Biochemist: What is the target, and where does the binder sit?

Structural biologist: It is a DUF2630 family protein from Actinomycetes. The binder, a nanobody, is modelled against a helical surface that mixes hydrophobic and charged side chains. All structures and changes in binding discussed here are predictions, not measurements.

Biochemist: Here are the sequences, each numbered sequentially rather than by an antibody scheme.

Target: MYAGRRSDPGRHEHLTVLLDEVHSARARLESARHDKRLAEQQALRQALLDALDAYADALAAAGVPLPHRLRSEIDLYRGLRGRG

Starting nanobody: EVQLVESGGGLVQPGGSLRLSCAASGFTLDLYWMSWVRQAPGKGLEWIGRIFAHGLILYNPSLKSLVTISRDNSKNTLYLQMNSLRAEDTATYYCARSSGSASGRYYGPAGLEYWGQGTTVTVSS

Here is the predicted structure of the unmutated complex.
């Protein structure tokens, strides 16, 4: 398993990249909603959830608490994906 | 159905270049983490790099100077450009997609669930 041979700088870059992934996924979903591109929205919600999960996993591995706002967002999109 | 079809492999002389293609169907390429991975004859898998949904690319540090990953979202196609090829670059090259979540490691091949059949590159001296 390849795991961060560039320890200190790689760890900060890792979290930054994953957070950027969340921001990008959120922006794409918001754009699709704004433009009423309904066919894309299910896939975009899943992409956002995937990005949030990856970031949350990385925070947990680093011992950093997940911000309440992101936890709420994860819970929201998990509820929309499943029947409950 | 998720499908990944690699192409562009073949015989190339040392010092040469090749561009490999990965045509994706059944999903929108730029919504997923995509990776290139290779397997030399008789060896294990070696992760080459990953392109994130937002477009940032992360490379295996040992291969970073030899490869460039890109994609063309209008063609739903991922590319691997390889330069200055040497005999040790002989391998089957695969593109792969993460599962329905971005679980797995930031670096390396973990979490890759959907794979193509591969395209073979032979670098002959």
């Amino acid at each position: 398993m390849y795991a961060g041979r560039r320890s200190d700088p790689g760890r900060h870059e890792h979290l930054t990249v994953l957070l950027d992934e969340v921001h990008s996924a959120r922006a794409r979903l918001e754009s699709a909603r704004h433009d009423k591109r309904l066919a894309e929205q299910q896939a975009l919600r899943q992409a956002l959830l995937d990005a949030l999960d990856a970031y949350a996993d990385a925070l947990a591995a680093a011992g950093v608490p997940l911000p309440h706002r992101l936890r709420s967002e994860i819970d929201l999109y998990r509820g929309l994906r499943g029947r409950g | 159905e998720v499908q990944l079809v690699e192409s562009g492999g073949g015989l190339v002389q040392p010092g040469g270049s090749l561009r490999l293609s990965c045509a994706a169907s059944g999903f929108t390429l730029d919504l997923y983490w995509m990776s290139w991975v290779r397997q030399a004859p008789g060896k294990g898998l070696e992760w080459i790099g990953r392109i994130f949904a937002h477009g940032l690319i992360l490379y295996n540090p040992s291969l970073k100077s030899l490869v460039t990953i890109s994609r063309d979202n209008s063609k739903n196609t991922l590319y691997l450009q390889m330069n200055s090829l040497r005999a040790e670059d002989t391998a089957t090259y695969y593109c792969a997609r993460s599962s329905g979540s971005a679980s797995g490691r930031y670096y390396g091949p973990a979490g890759l669930e959907y794979w193509g059949q591969g395209t073979t590159v032979t670098v002959s001296s």

With that nanobody as the working design, what does L31→W in CDR1 do?

Structural biologist: It is predicted to be harmful. Leucine only grazes target R28, A43, L44 and A47, and with tryptophan the nanobody cannot be placed reliably. The large indole may not fit there.

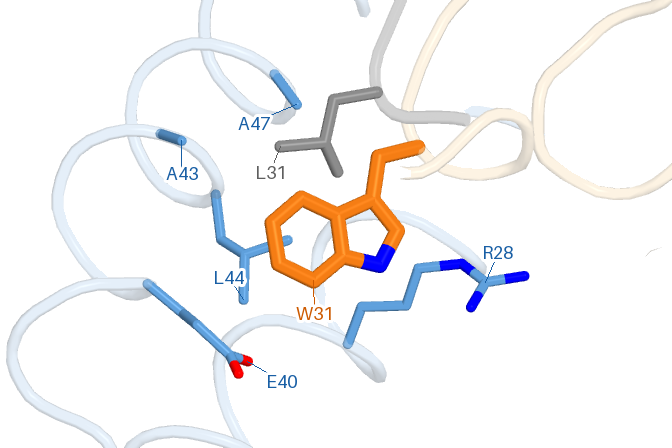
L31→W, with the old side chain in gray, the new one in orange, and target R28, E40, A43, L44 and A47 in blue. Dashes in these pictures mark polar contacts in a single prediction; some don't hold up in repeat predictions, and the text doesn't count them.

Biochemist: What about its neighbour, with D30→S?

Structural biologist: That variant is expected to be a weaker binder. D30 forms a salt bridge and a backbone hydrogen bond with target R28, whereas the serine variant has no dependable bound structure. Serine lacks the negative charge, which suggests that pairing with the arginine helps anchor CDR1.

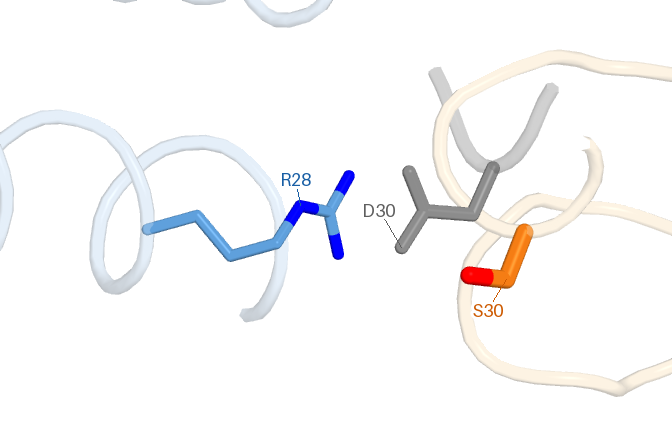
D30→S beside target R28.

Biochemist: And A110→S, in CDR3?

Structural biologist: It is predicted to be harmless but no improvement. Neither residue keeps steady contact with the target. Binder Y107 comes to rest against target H14 without evident benefit, and the working design stays as it is.

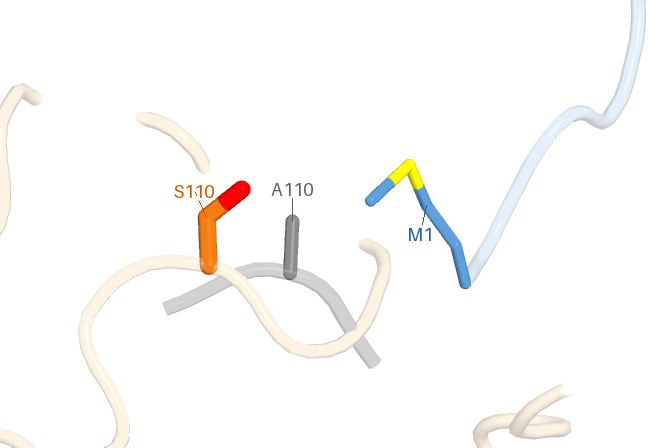
A110→S, shown with target M1.

Biochemist: How does Y106→D fare in the same loop?

Structural biologist: It is predicted to diminish binding. The tyrosine lies against target H14 and L18, and with aspartate no convincing complex emerges. A short, charged side chain is probably a poor substitute for an aromatic ring covering a leucine.

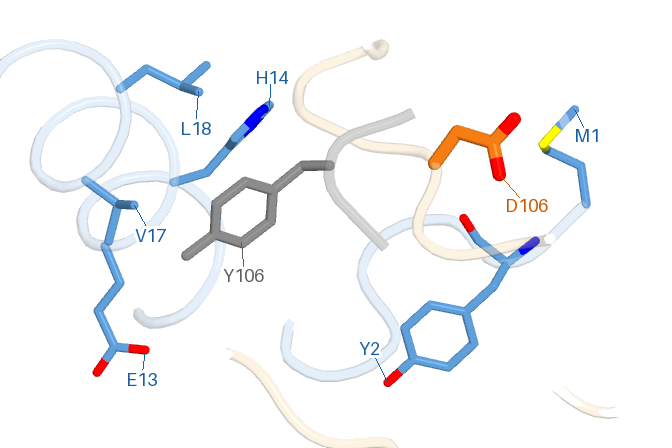
Y106→D, with the variant laid onto the earlier design's pose, shown with target residues including H14, V17 and L18.

Biochemist: What happens with A102→G, also in CDR3?

Structural biologist: It is predicted to boost binding greatly, and this becomes the working design. Alanine only brushes target D50 and A54, and glycine only brushes target D53. Elsewhere, binder L58 gains packing against target V17, and binder Y107 against target H14. Glycine allows backbone angles that alanine disfavors, so the loop may settle differently, but the contacts do not fully explain so large a gain.

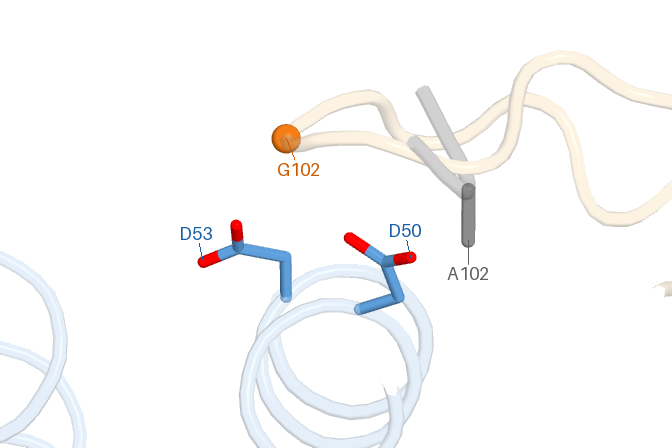
A102→G near target D50 and D53, with the old binder laid onto the new pose.

Biochemist: What does L56→G do in CDR2?

Structural biologist: This variant is expected to be a much stronger binder, so G56 is carried forward alongside G102. Leucine packs against target V17 and D20, while glycine hardly reaches V17, and binder H54 now contacts that valine. Giving up hydrophobic packing usually costs something, so I infer that the leucine crowds the interface or restricts the loop's shape.

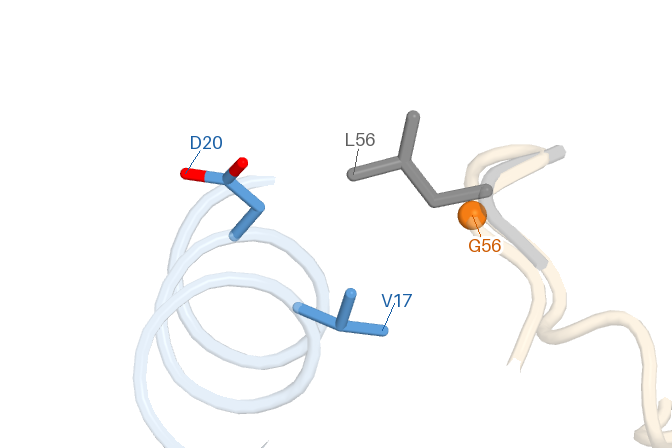
L56→G next to target V17 and D20.

Biochemist: And F52→Y, in that loop too?

Structural biologist: The mutation is predicted to be harmful. Both rings sit against target V17, L18 and E21, so the contacts leave the loss unexplained. One possibility is that the added hydroxyl gives up water without finding a good partner.

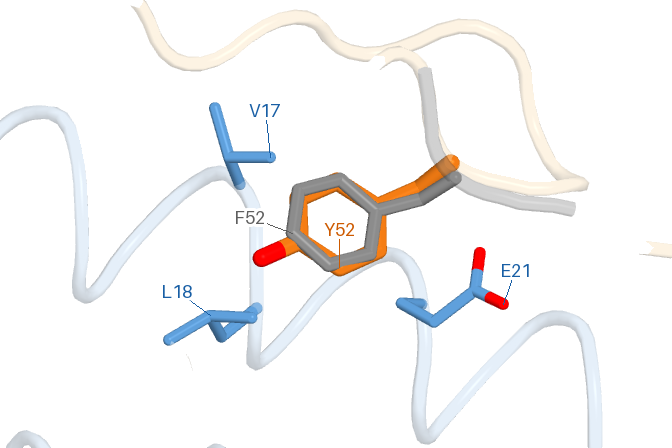
F52→Y with target V17, L18 and E21.

Biochemist: Back in CDR3, what about Y106→H?

Structural biologist: It is predicted to diminish binding. In the working design, tyrosine now spans target H14, L18, A54, D57 and A58. Histidine keeps these except H14, and binder L58 also loses its packing against target E13. The smaller, more polar ring seems unable to cover the whole patch.

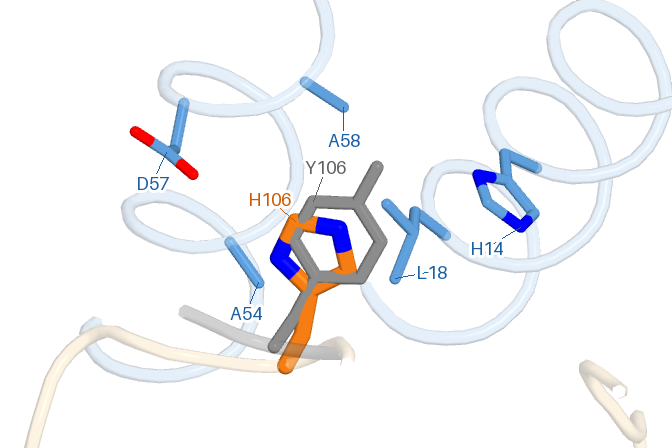
Y106→H among target H14, L18, A54, D57 and A58.

Biochemist: How does F52→P compare with the working design?

Structural biologist: It is expected to be a far weaker binder. Where phenylalanine covers target V17, L18 and E21, proline leaves the binding arrangement uncertain. It both removes the aromatic surface and constrains the backbone, and either change could disturb CDR2.

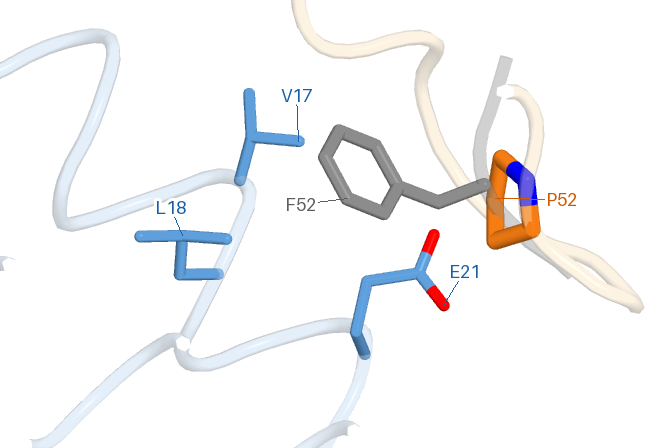
F52→P beside target V17, L18 and E21.

Biochemist: What comes of H54→A, in CDR2?

Structural biologist: It is predicted to be helpful and joins the working design. Histidine contacts target V17, D20, E21 and S24, with side-chain and backbone hydrogen bonds to E21. Alanine keeps the backbone bond and nestles against target S24 and A25. New backbone hydrogen bonds link binder A53 to target R28 and binder G55 to target E21, and binder L31 packs against target A43.

In exchange, binder W33 loses its hydrogen bond to target E21 and its packing against target E21 and A51. The small side chain probably lets the CDR2 backbone sit better on the helix, outweighing those losses.

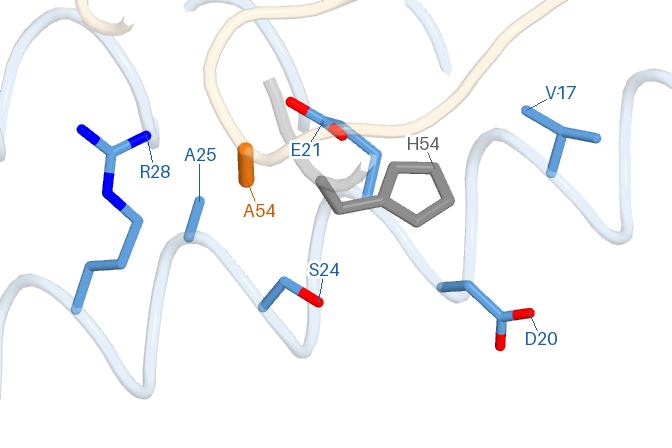
H54→A with target V17, D20, E21, S24, A25 and R28.

Biochemist: And G104→A, in CDR3?

Structural biologist: Predicted binding is essentially unchanged, so glycine stays. G104 makes a backbone hydrogen bond to target D57, whereas alanine only skims that residue. The bond apparently contributes little overall, perhaps because water can replace it.

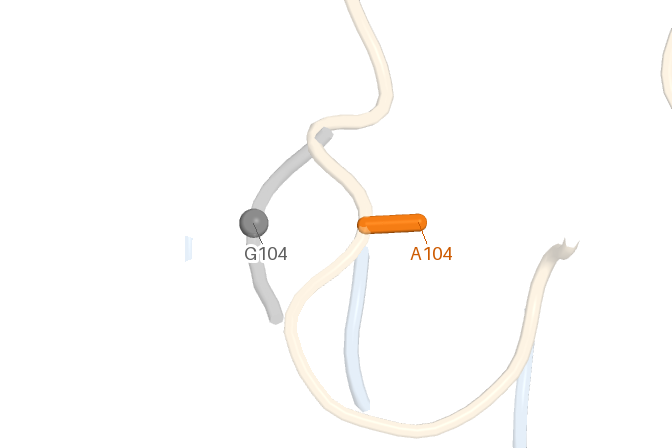
G104→A, with the old binder laid onto the new pose and no target residue close enough to be drawn.

Biochemist: What is the effect of F52→V?

Structural biologist: It is predicted to diminish binding. Valine still touches target E21 but no longer reaches V17 or L18. Binder W33 gains packing against target L18 and E21 and a hydrogen bond to E21, while leaving target D50. Binder L31 loses target A43, and binder A53 loses its backbone bond to target R28. Valine seems too short for this hydrophobic patch, and the tryptophan's new contacts do not compensate.

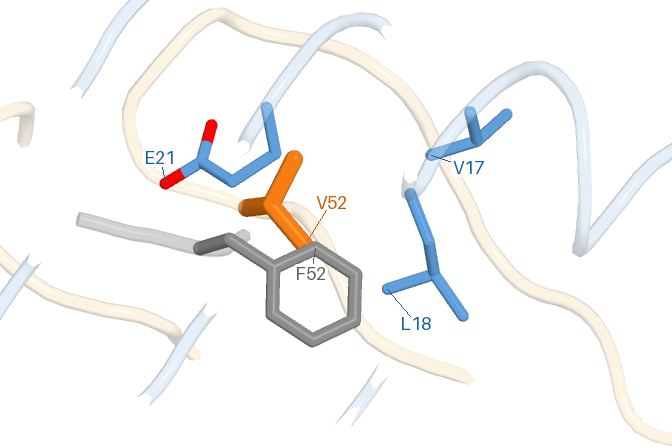
F52→V alongside target V17, L18 and E21.

Biochemist: How about Y106→M?

Structural biologist: That is predicted to be very harmful. Tyrosine at this stage hydrogen-bonds to target H14 and lies across target H14, L18, A54, D57 and A58. Methionine retains only the packing against H14 and L18. A flexible, hydrophobic chain apparently cannot replace a flat ring with a polar tip that bridges both helical stretches.

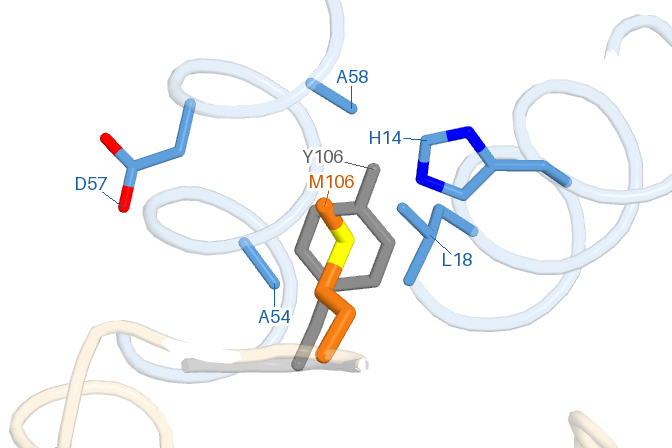
Y106→M among target H14, L18, A54, D57 and A58.

Biochemist: What does G102→H give?

Structural biologist: It is predicted to be harmless, with no gain, and glycine is retained. Glycine now just grazes target D57, while histidine packs against target D50 and A54. Since a larger residue is tolerated here, small size alone is unlikely to explain glycine's earlier advantage over alanine.

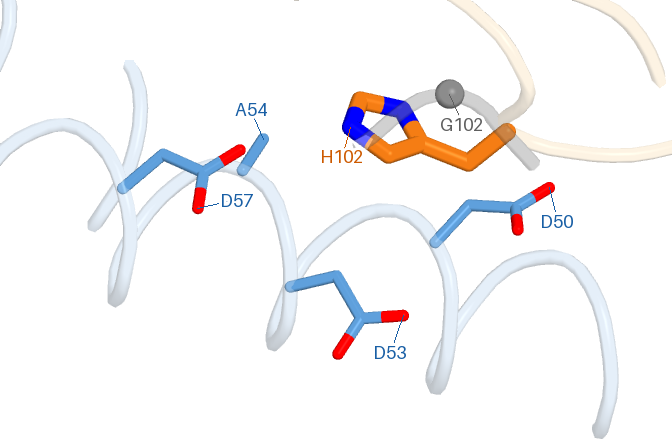
G102→H near target D50, D53, A54 and D57.

Biochemist: And G100→R, nearby in CDR3?

Structural biologist: The variant is expected to bind about equally well and is not adopted. Glycine lightly touches target D50, and arginine lightly touches target Q46 and D50, forming no salt bridge despite the aspartate's opposite charge. Binder F52 also loses its contact with target V17, with no clear net effect.

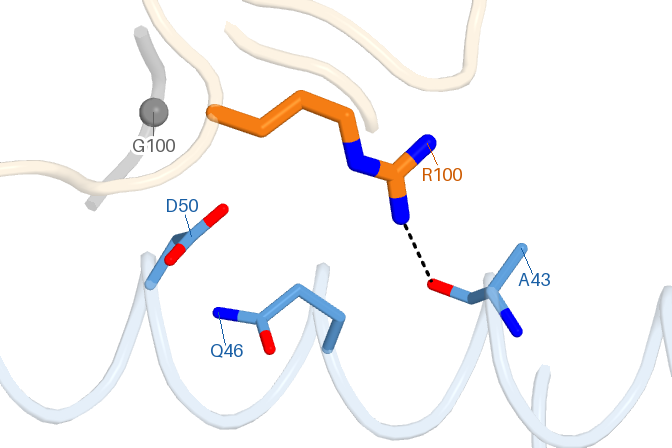
G100→R with target A43, Q46 and D50.

Biochemist: What about A54→V, in the binder's CDR2?

Structural biologist: It is predicted to be harmful. Valine keeps the backbone bond to target E21 but packs against target D20, E21 and S24 instead of S24 and A25. The backbone bonds from binder A53 to target R28 and binder G55 to target E21 disappear, as does binder L31's packing against target A43. Binder W33 regains its contacts with target E21 and A51. This resembles the histidine arrangement, suggesting that the branched side chain displaces the loop.

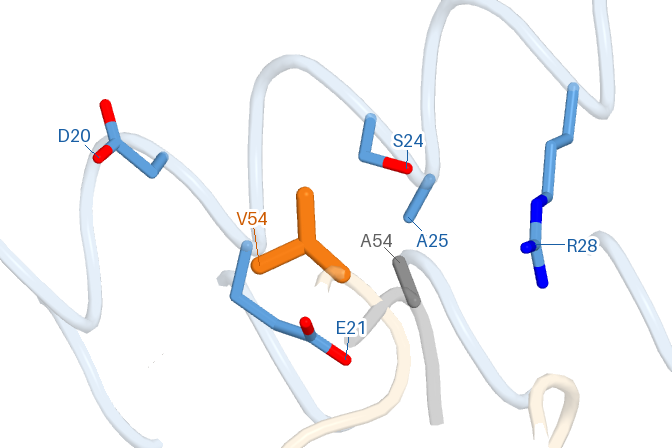
Binder A54→V beside target D20, E21, S24, A25 and R28.

Biochemist: And A54→L at the same position?

Structural biologist: This variant is expected to be a weaker binder, so alanine remains. Leucine preserves alanine's contacts and adds packing against target E21 and R28, yet binder A53 loses its backbone bond to R28. That bond is absent with histidine, valine and leucine alike, so leaving room for it may matter more than extra packing.

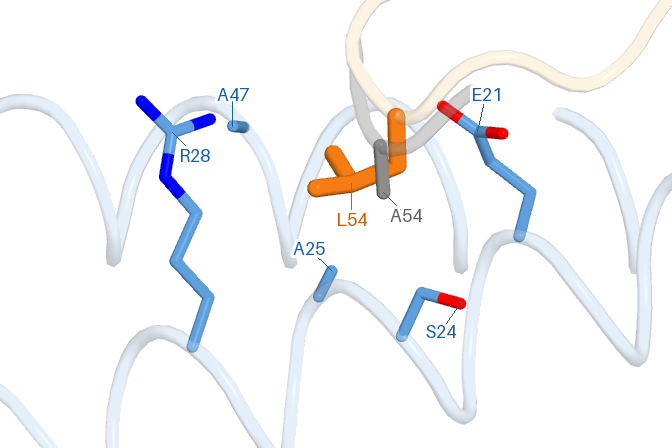
Binder A54→L with target E21, S24, A25, R28 and A47.

Biochemist: Which design is best overall?

Structural biologist: The one carrying H54→A/L56→G/A102→G. It is expected to be a far stronger binder than the starting nanobody, and its interface is modelled with confidence.

Its sequence is: EVQLVESGGGLVQPGGSLRLSCAASGFTLDLYWMSWVRQAPGKGLEWIGRIFAAGGILYNPSLKSLVTISRDNSKNTLYLQMNSLRAEDTATYYCARSSGSGSGRYYGPAGLEYWGQGTTVTVSS

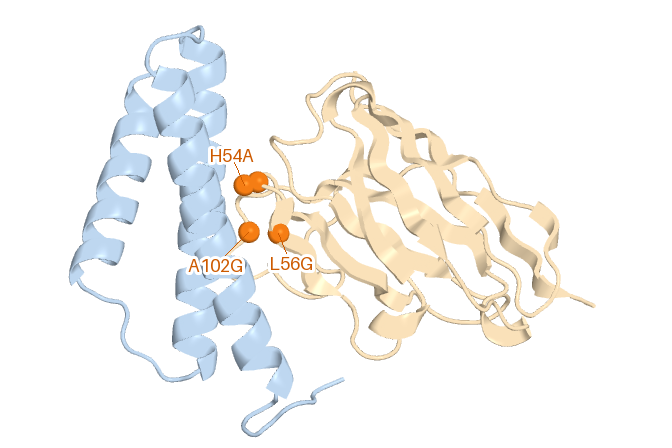
The whole final complex, with the target in pale blue, the binder in pale orange and the side chains that differ from the start as orange spheres.

Biochemist: So what does this target want from a binder?

Structural biologist: The predictions favor two aromatic anchors: phenylalanine at binder position 52 over target V17, L18 and E21, and tyrosine at binder position 106, reaching from target H14 and L18 to A54, D57 and A58. They also favor a compact CDR2, with alanine at 54 and glycine at 56. In the best design, binder residues 53 through 56 make backbone hydrogen bonds to target E21, and binder A53 makes one to target R28 as well.

In CDR1, they favor aspartate at 30 to pair with target R28, and leucine at 31 against target A43 and L44. Further modelled support comes from binder W33 on target D50 and A54, binder L58 and Y107 around target H14, and a salt bridge from framework K64 to target E13, though no variant tests those positions. Glycine is preferred to alanine at binder 102, where histidine is also tolerated, while the substitutions at 100, 104 and 110 make little difference.

The predictions argue against bulk at binder positions 54 and 56, tryptophan at 31, losing the charge at 30, and replacing either aromatic anchor, even with a similar ring.